The target is a Streptomyces protein containing an AraC family ligand-binding domain, and the sequence used here may represent only part of the full protein. Its site combines a helical surface with neighboring strands and loops, where hydrophobic side chains lie among charged ones.

Target sequence: MEQALWTRARLGRCGPSLDLLTARFDKHVYSPHAHDEFTVGVCVGGSEVIDYRGGHIRTGPGSIVVLAPDEVHTGGPGNATDGYAYRALYADTTLLTEGTLGGLPHFREPLIDDPELAAAILSTHTELSACPDPLETESR

Starting design, an 84-residue minibinder: MSPRKRLFKYLLRFFRKLKERGEFPPELEKQLEEMEEMDEIEDPSEETLQKMVKIAVSVLLNVIVKKMEQLYINAIFNGIPLYN

Predicted starting complex, target first:
């Protein structure tokens, strides 16, 4: 069954936003689009193919995908039968620049296979999604 | 345990793990000490949690960026394709 659950958090009165997505699709294909945020997604089921930077990224369970802000990408099922499921963070760019580097990083390799890092992203996503702050409205 | 306290304890544990791995920013260690002192408070404020979430997401993003750089370096040195 296809499903997409969105939660938006605002981190302070005038602070950055953080969007949390939990999604499961059988056949859905995203048209080319871009976001203003960093996108970090972890595949939890099936396979997704993403057209990005002139290449094709194919995911499986545990794959981590990172998409830079303002870069066009697609998404869709990686094969005819399994659909795809993932959890994603869409993070305001100031969350990275405020932390350490003073500028936007250059992401050279969008696909990471690191089970421990994937588990950390997923557990953080789960705990954030489960604790809506009173200052966080339901998803918009 | 309250949902806020649950999230607080999760984030504190996450930061401790990062520090053990050398992945927690040294400039934020005083803030981590303050968080450790707050662990005894039953109901963390929304402002405290918002700051902790901001730190957690920022640090997580930086760990991811450093991992991507390390994978690139390792692939070049070992001749392994970066898209397996």
């Amino acid at each position: 069954m296809e499903q997409a659950l969105w939660t938006r958090a605002r981190l302070g009165r005038c602070g950055p936003s953080l969007d949390l997505l939990t999604a499961r699709f059988d056949k859905h294909v995203y048209s080319p689009h871009a976001h203003d945020e960093f996108t970090v997604g972890v595949c939890v089921g099936g396979s997704e193919v993403i057209d990005y930077r002139g290449g094709h990224i194919r995911t499986g369970p545990g794959s981590i995908v990172v998409l830079a802000p303002d870069e066009v990408h697609t998404g869709g099922p990686g094969n005819a039968t399994d659909g795809y499921a993932y959890r994603a963070l869409y993070a305001d760019t100031t969350l990275l620049t405020e932390g350490t580097l003073g500028g936007l990083p250059h992401f050279r390799e969008p696909l990471i296979d690191d089970p421990e890092l994937a588990a950390a992203i997923l557990s953080t996503h789960t705990e954030l999604s489960a604790c809506p702050d009173p200052l966080e409205t339901e998803s918009r | 345990m309250s949902p806020r306290k649950r999230l607080f304890k999760y984030l504190l544990r996450f930061f401790r793990k990062l520090k053990e791995r050398g992945e927690f920013p040294p400039e934020l260690e005083k803030q981590l000490e303050e968080m450790e002192e707050m662990d005894e408070i039953e109901d963390p404020s929304e402002e405290t949690l918002q700051k902790m979430v901001k730190i957690a997401v920022s640090v997580l993003l930086n760990v991811i960026v450093k991992k991507m750089e390390q994978l690139y370096i390792n692939a070049i040195f070992n001749g392994i394709p970066l898209y397996n």

The binder met this site mainly through its first and third helices. All structures and binding outcomes below came from computation, with no experimental measurement behind them.

## Variant 1: K54W and L82R

Lys54, on the binder's third helix, lay against target Leu11, Pro16 and Leu95, while the binder's loop residue Leu82 touched target Glu109. Together, K54W and L82R gave a predicted loss. Trp54 kept the lysine's partners and added target Glu98, but Arg82 found no steady partner. Either mutation could have been responsible, and the starting design remained the best so far.

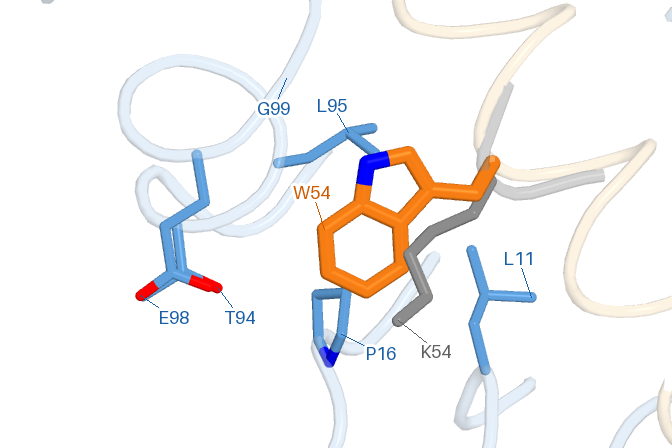
K54W near target Leu11, Pro16, Leu95 and Glu98, with the old side chain gray, the new one orange and target residues blue. Only one of the repeated predictions is pictured each time, with dashes for its possible hydrogen bonds; some don't hold up in repeat predictions, and the text doesn't count them.

## Variant 2: Y10F

Y10F removed the hydroxyl from Tyr10, a first-helix residue that packed against target Ser123, Thr124 and Glu127 and hydrogen-bonded to Thr124. The variant ranked worse. Phenylalanine preserved the packing but lost the hydrogen bonds, suggesting that the hydroxyl was useful against this polar patch in the starting pose.

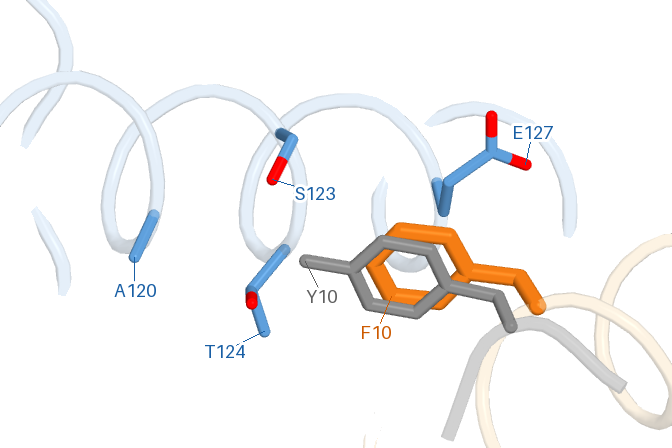
Y10F beside target Ser123, Thr124 and Glu127.

## Variant 3: L7M

Leu7, also on the binder's first helix, rested on target Glu127, Leu128 and Cys131. The predicted effect of L7M was neutral. Methionine exchanged the Glu127 contact for one with target Leu135, and a salt bridge was lost at binder Arg6 while another formed at binder Glu69. Either hydrophobic side chain seemed adequate, and leucine stayed.

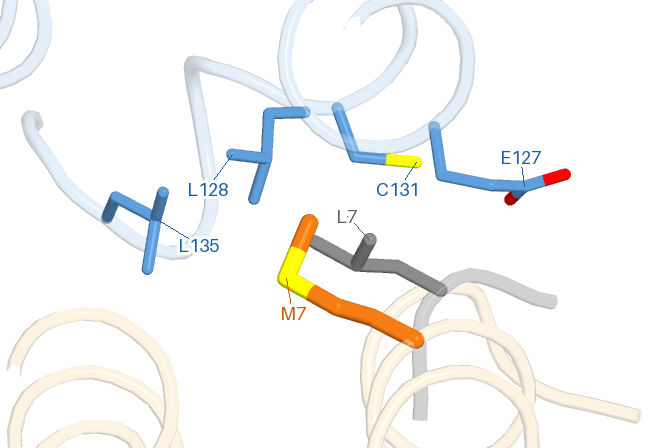
L7M among target Glu127, Leu128, Cys131 and Leu135.

## Variant 4: E27Q

E27Q neutralized Glu27, a binder loop residue with no lasting target contact. The ranking hardly moved. Gln27 also stayed clear of the target, which probably explains why the charge mattered so little. Glutamate was retained.

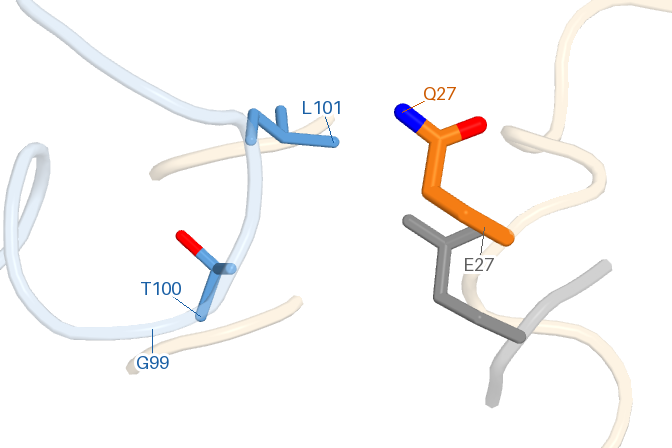
E27Q with target Gly99, Thr100 and Leu101.

## Variant 5: K67F and L82F

K67F replaced a third-helix lysine that packed against target Ile112 and formed a salt bridge with target Asp114, while L82F replaced the leucine touching target Glu109. This variant was expected to be a much weaker binder. Its placement on the target was too uncertain to assign contacts. Phenylalanine cannot form a salt bridge, which offers one possible reason, although the mutation at position 82 may also have contributed.

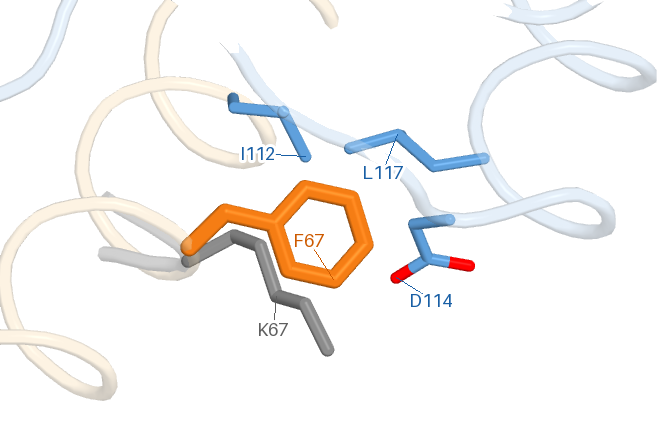
K67F near target Ile112, Asp114 and Leu117, with the variant overlaid on the earlier design's pose.

## Variant 6: N62T

Asn62, on the binder's third helix, only grazed target Leu101. N62T brought no clear predicted gain or loss. Threonine made no steady contact, so there had apparently been little to lose here in this pose. The asparagine stayed.

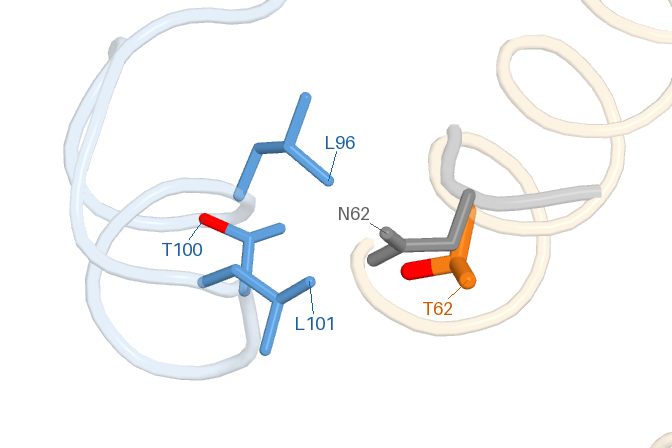
N62T with target Leu96, Thr100 and Leu101.

## Variant 7: V57Q

V57Q put a longer, polar side chain in place of Val57, which packed from the third helix onto the target's strand residue Leu18. The predicted loss was large. Gln57 lay against target Leu11 and Leu128, the binder shifted, and its Tyr10 lost the hydrogen bonds to target Thr124. An amide is costly to bury among leucines, and the spot probably suited a compact hydrophobic residue.

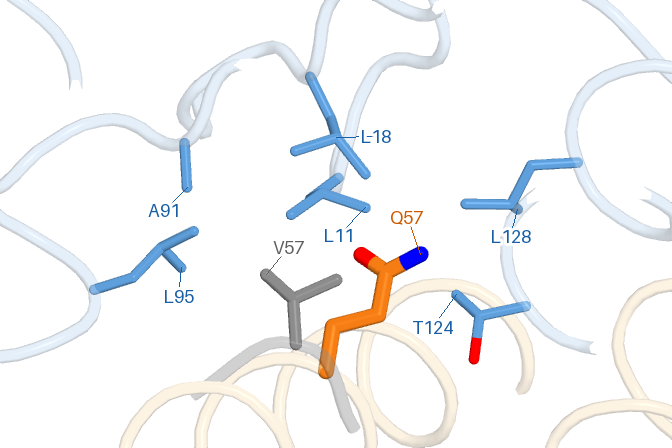
V57Q among target Leu11, Leu18 and Leu128.

## Variant 8: Y10F and I64M

Here Y10F, at the tyrosine bonded to target Thr124, was combined with I64M, at a third-helix isoleucine touching target Leu117 and Ile121. The pair ranked far worse. Phe10 again lacked the hydrogen bonds, while Met64 left Ile121 and reached target Val40 and Phe107. Since Y10F alone had cost less, methionine probably added to the penalty, perhaps by fitting the hydrophobic patch less snugly than a branched side chain.

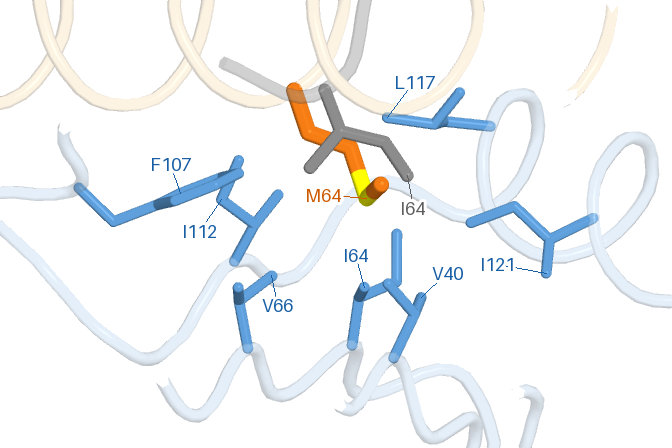
I64M among target Val40, Phe107, Leu117 and Ile121.

## Variant 9: E27V and E46D

E27V changed the binder's noncontacting loop glutamate, and E46D shortened Glu46, which touched target Pro134 from the third helix. Predicted binding was essentially unchanged. Val27 found no partner and Asp46 only brushed Pro134, suggesting that this peripheral contact contributed little. Neither mutation was kept.

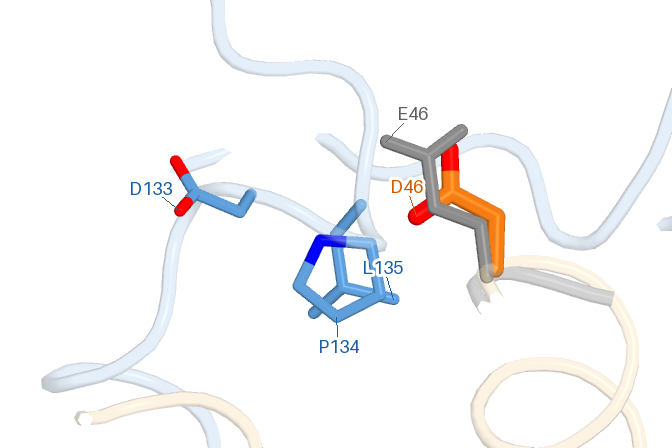
E46D near target Asp133, Pro134 and Leu135.

## Variant 10: L60A and M68N

On the binder's third helix, Leu60 touched target Ile121, and Met68 lay against target Val66, Pro110 and Ile112. The predicted effect of L60A with M68N was strongly negative. Ala60 lost contact, while Asn68 gave up Val66 and Pro110 and hydrogen-bonded to the backbone of target Glu109. That bond apparently could not repay the hydrophobic packing lost across the two positions.

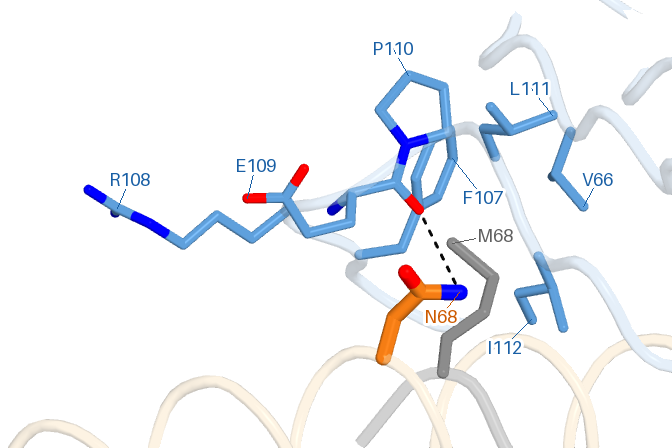
M68N near target Val66, Glu109, Pro110 and Ile112.

## Variant 11: E27A and I64V

E27A altered the same loop position away from the interface, and I64V trimmed the isoleucine touching target Leu117 and Ile121. The variant ranked about level with the starting design and was not adopted. Ala27 made no contact, and Val64 kept only Leu117. Binder Val63 and Leu60 picked up contacts with target Leu117 and Thr124, respectively, which may have compensated.

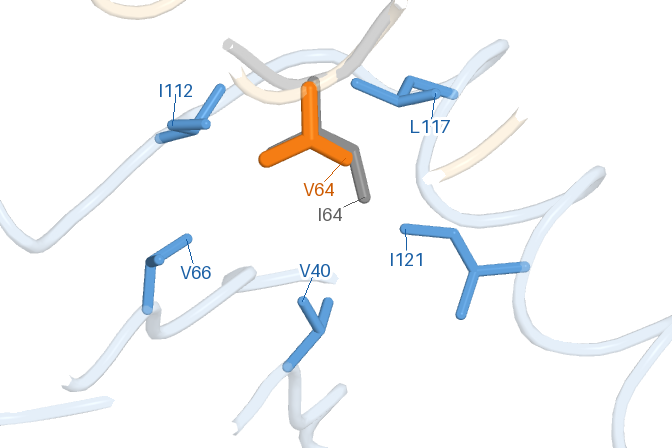
I64V near target Leu117 and Ile121.

## Variant 12: Y72E

Tyr72, on the binder's third helix, packed against target Arg108 and Glu109 and hydrogen-bonded to Arg108. Y72E produced a predicted gain and became the best design so far. Glu72 only skimmed Arg108, with no salt bridge, while binder Val65 moved from target Phe107 to Leu96. These contacts did not explain the gain, although they suggested that the tyrosine's interactions had been dispensable.

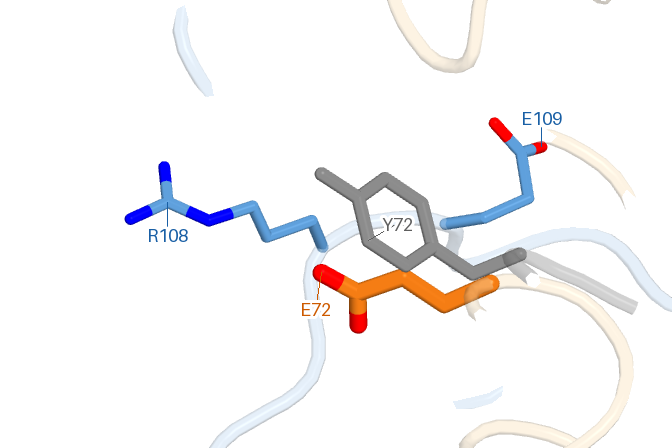
Y72E beside target Arg108 and Glu109.

## Variant 13: L60S and M68V

In the design now carrying Y72E, L60S replaced the leucine on target Ile121, and M68V shortened the methionine on target Val66, Phe107 and Ile112. A large predicted loss followed, and the complex could not be modelled reliably. As in variant 10, both side chains had shrunk. Too little hydrophobic bulk was a plausible cause, though the individual positions' shares remained unknown.

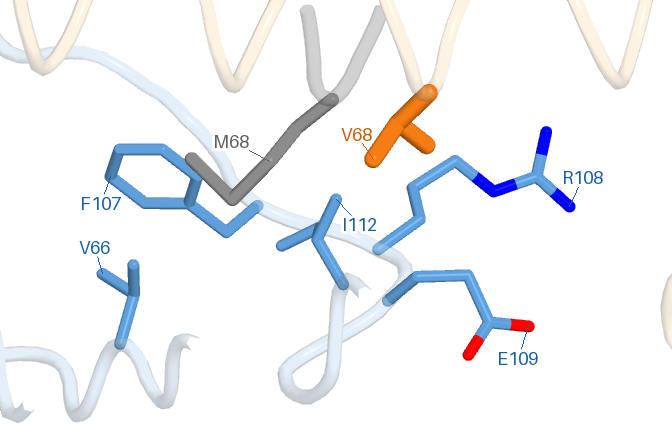
M68V near target Val66, Phe107 and Ile112.

## Variant 14: Q50W and V57F

Q50W enlarged Gln50, a third-helix residue in faint contact with target Arg10, Leu11, Gly12 and Pro134, and V57F enlarged the valine on target Leu18. This combination ranked far below the best design so far. The pose shifted, with Trp50 spreading over target residues including Leu11, Pro16 and Leu95, and Phe57 reaching target Val40, Ala91 and Leu96. Binder Val53 and Lys54 lost contacts, so the rings may have displaced existing packing as they made their own.

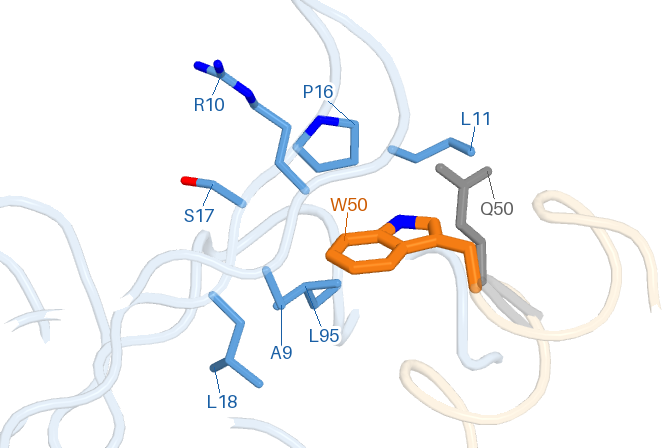
Q50W near target Arg10, Leu11, Pro16 and Leu95, with the old binder overlaid on the new pose.

## Variant 15: Q50F and M68F

Q50F and M68F placed rings at the lightly contacting glutamine and at the methionine on target Val66, Phe107 and Ile112. The result was expected to bind far more weakly. Phe50 touched target Leu11 and Gly12, and Phe68 added target Glu109 and Pro110 to the methionine's partners. However, binder Ser58 lost a hydrogen bond to the backbone of target Leu95. One or both rigid rings may have kept the helix from seating well.

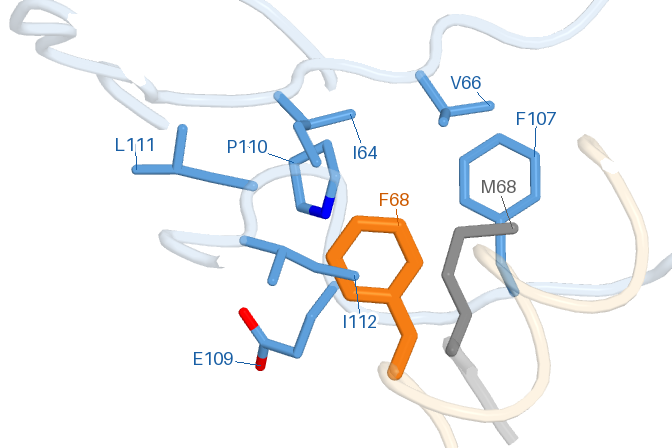
M68F among target Val66, Phe107, Glu109, Pro110 and Ile112.

## Variant 16: V53T and E72R

V53T added a hydroxyl at third-helix Val53, which touched target Leu11 and Leu128, and E72R reversed the charge of the glutamate skimming target Arg108. The predicted effect was negligible, and neither mutation was carried forward. Threonine, similar in shape to valine, kept the same partners, while Arg72 lay against target Phe107. Unless the mutations offset each other, negative charge was unlikely to explain the earlier gain from Y72E.

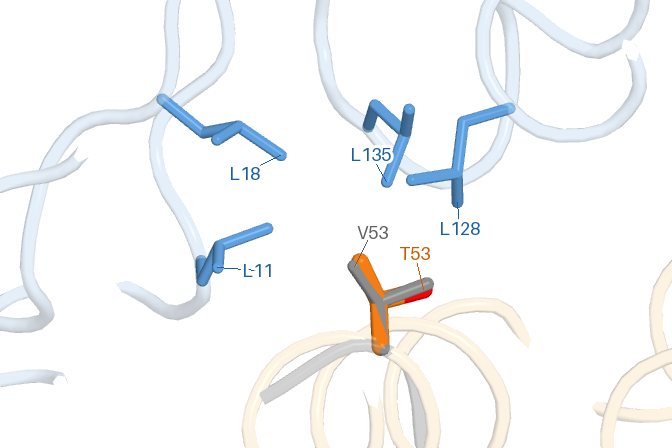
V53T near target Leu11, Leu18 and Leu128.

## Variant 17: L61W and I64V

L61W enlarged a third-helix leucine touching target Leu96, while I64V trimmed the isoleucine that now touched target Val40, Leu117 and Ile121. The variant ranked worse. Trp61 extended to target Phe38, Val40, Val66 and Pro105, Val64 moved to target Val66 and Ile112, and binder Ser58 lost its hydrogen bond. Because I64V had been tolerated in variant 11, crowding by tryptophan was the likelier cause, though it was not tested alone.

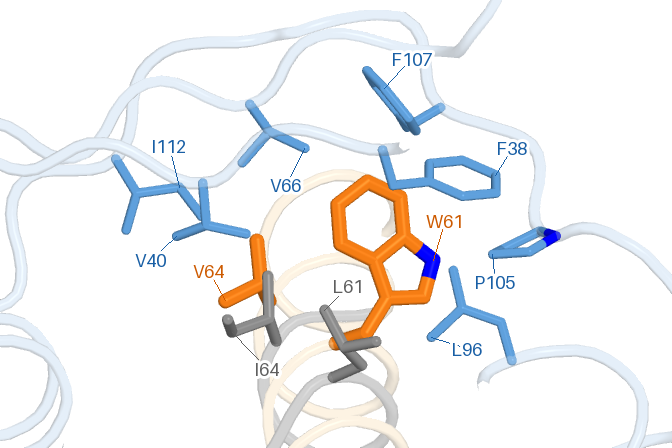
L61W and I64V among target Phe38, Val40, Val66, Leu96, Pro105 and Ile112.

## Variant 18: K67F

K67F was now made alone, replacing the lysine that packed against target Ile112, Asp114 and Leu117 and formed a salt bridge with Asp114. The predicted effect was negative. Phe67 retained only Leu117, and the pose shifted. Lysine probably suited this boundary because its carbon chain could cover hydrophobic residues while its charged tip met the aspartate.

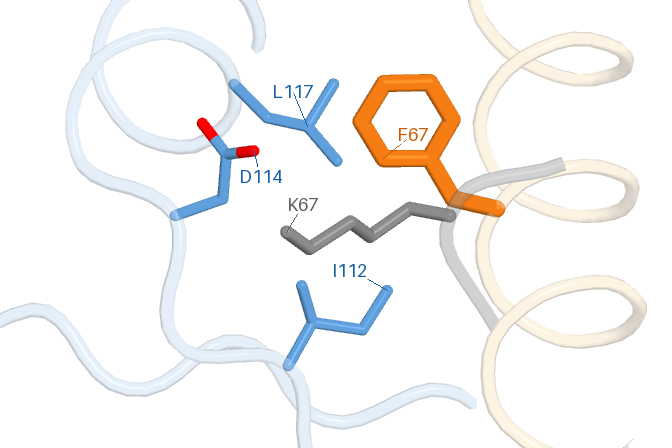
K67F beside target Ile112, Asp114 and Leu117.

## Variant 19: R4N and M68L

R4N changed a first-helix arginine that grazed target Cys131 and Asp133, and M68L changed the methionine on target Val66, Phe107 and Ile112. This variant was expected to be a stronger binder, and both mutations were kept. Asn4 remained marginal, while Leu68 held the methionine's partners and added target Pro110. The pose shifted, bringing binder Pro3 against target Glu127 and Ala130 and breaking the hydrogen bonds from binder Tyr10 to target Thr124, which were evidently not essential in this arrangement. Leucine may have fitted its patch better, but neither mutation could be credited separately.

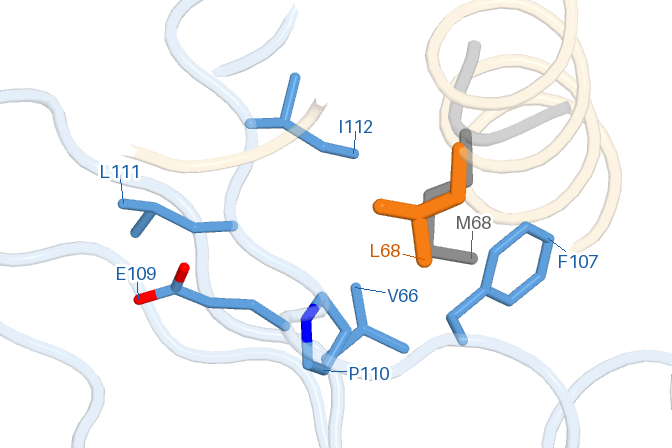
M68L among target Val66, Phe107, Pro110 and Ile112.

## What the predictions favor

The best design overall carried R4N, M68L and Y72E. It ranked far better than the starting design, and its interface was predicted with confidence.

Final design: MSPNKRLFKYLLRFFRKLKERGEFPPELEKQLEEMEEMDEIEDPSEETLQKMVKIAVSVLLNVIVKKLEQLEINAIFNGIPLYN

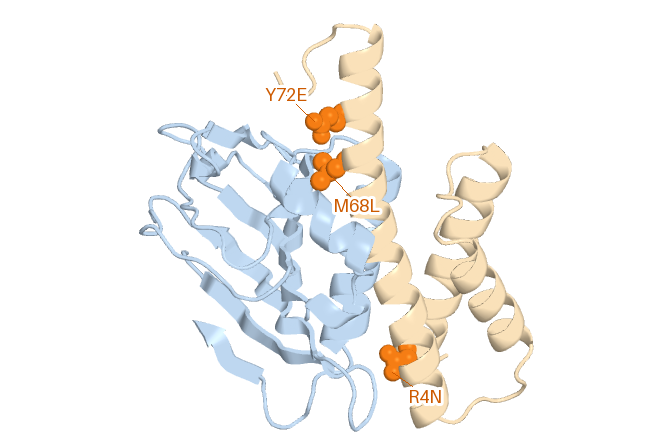
The final complex, with the target pale blue, the binder pale orange and side chains that differ from the start as orange spheres.

The predictions favor an aliphatic face on the binder's third helix, with small to medium side chains. In the final model, binder Val57 met target Leu11 and Leu18, Leu60 and Ile64 covered target Ile121, Leu61 met target Phe38, and Leu68 lay on target Val66, Phe107, Pro110 and Ile112. On the first helix, they favor a hydrophobic residue at position 7, against target Leu128, and tyrosine at position 10, although the tyrosine's hydrogen bonds depended on the pose.

Around this core, the predictions favor lysine at binder position 67, paired with target Asp114. The final model also placed binder Arg6 by target Glu127, Lys17 and Arg21 by target Glu116, and Glu47 by target Arg13, though none of these was mutated. Binder positions 27 and 46 appeared tolerant, and position 72 did better with glutamate than with tyrosine.

The changes to avoid are glutamine at binder position 57, phenylalanine at 67, and shrinking 60 and 68 together. Every variant that added an aromatic ring to the third helix also ranked worse, although most carried a second mutation. Against this target, the predictions favor side chains that fit the hydrophobic surface over bulkier ones that simply touch more of it.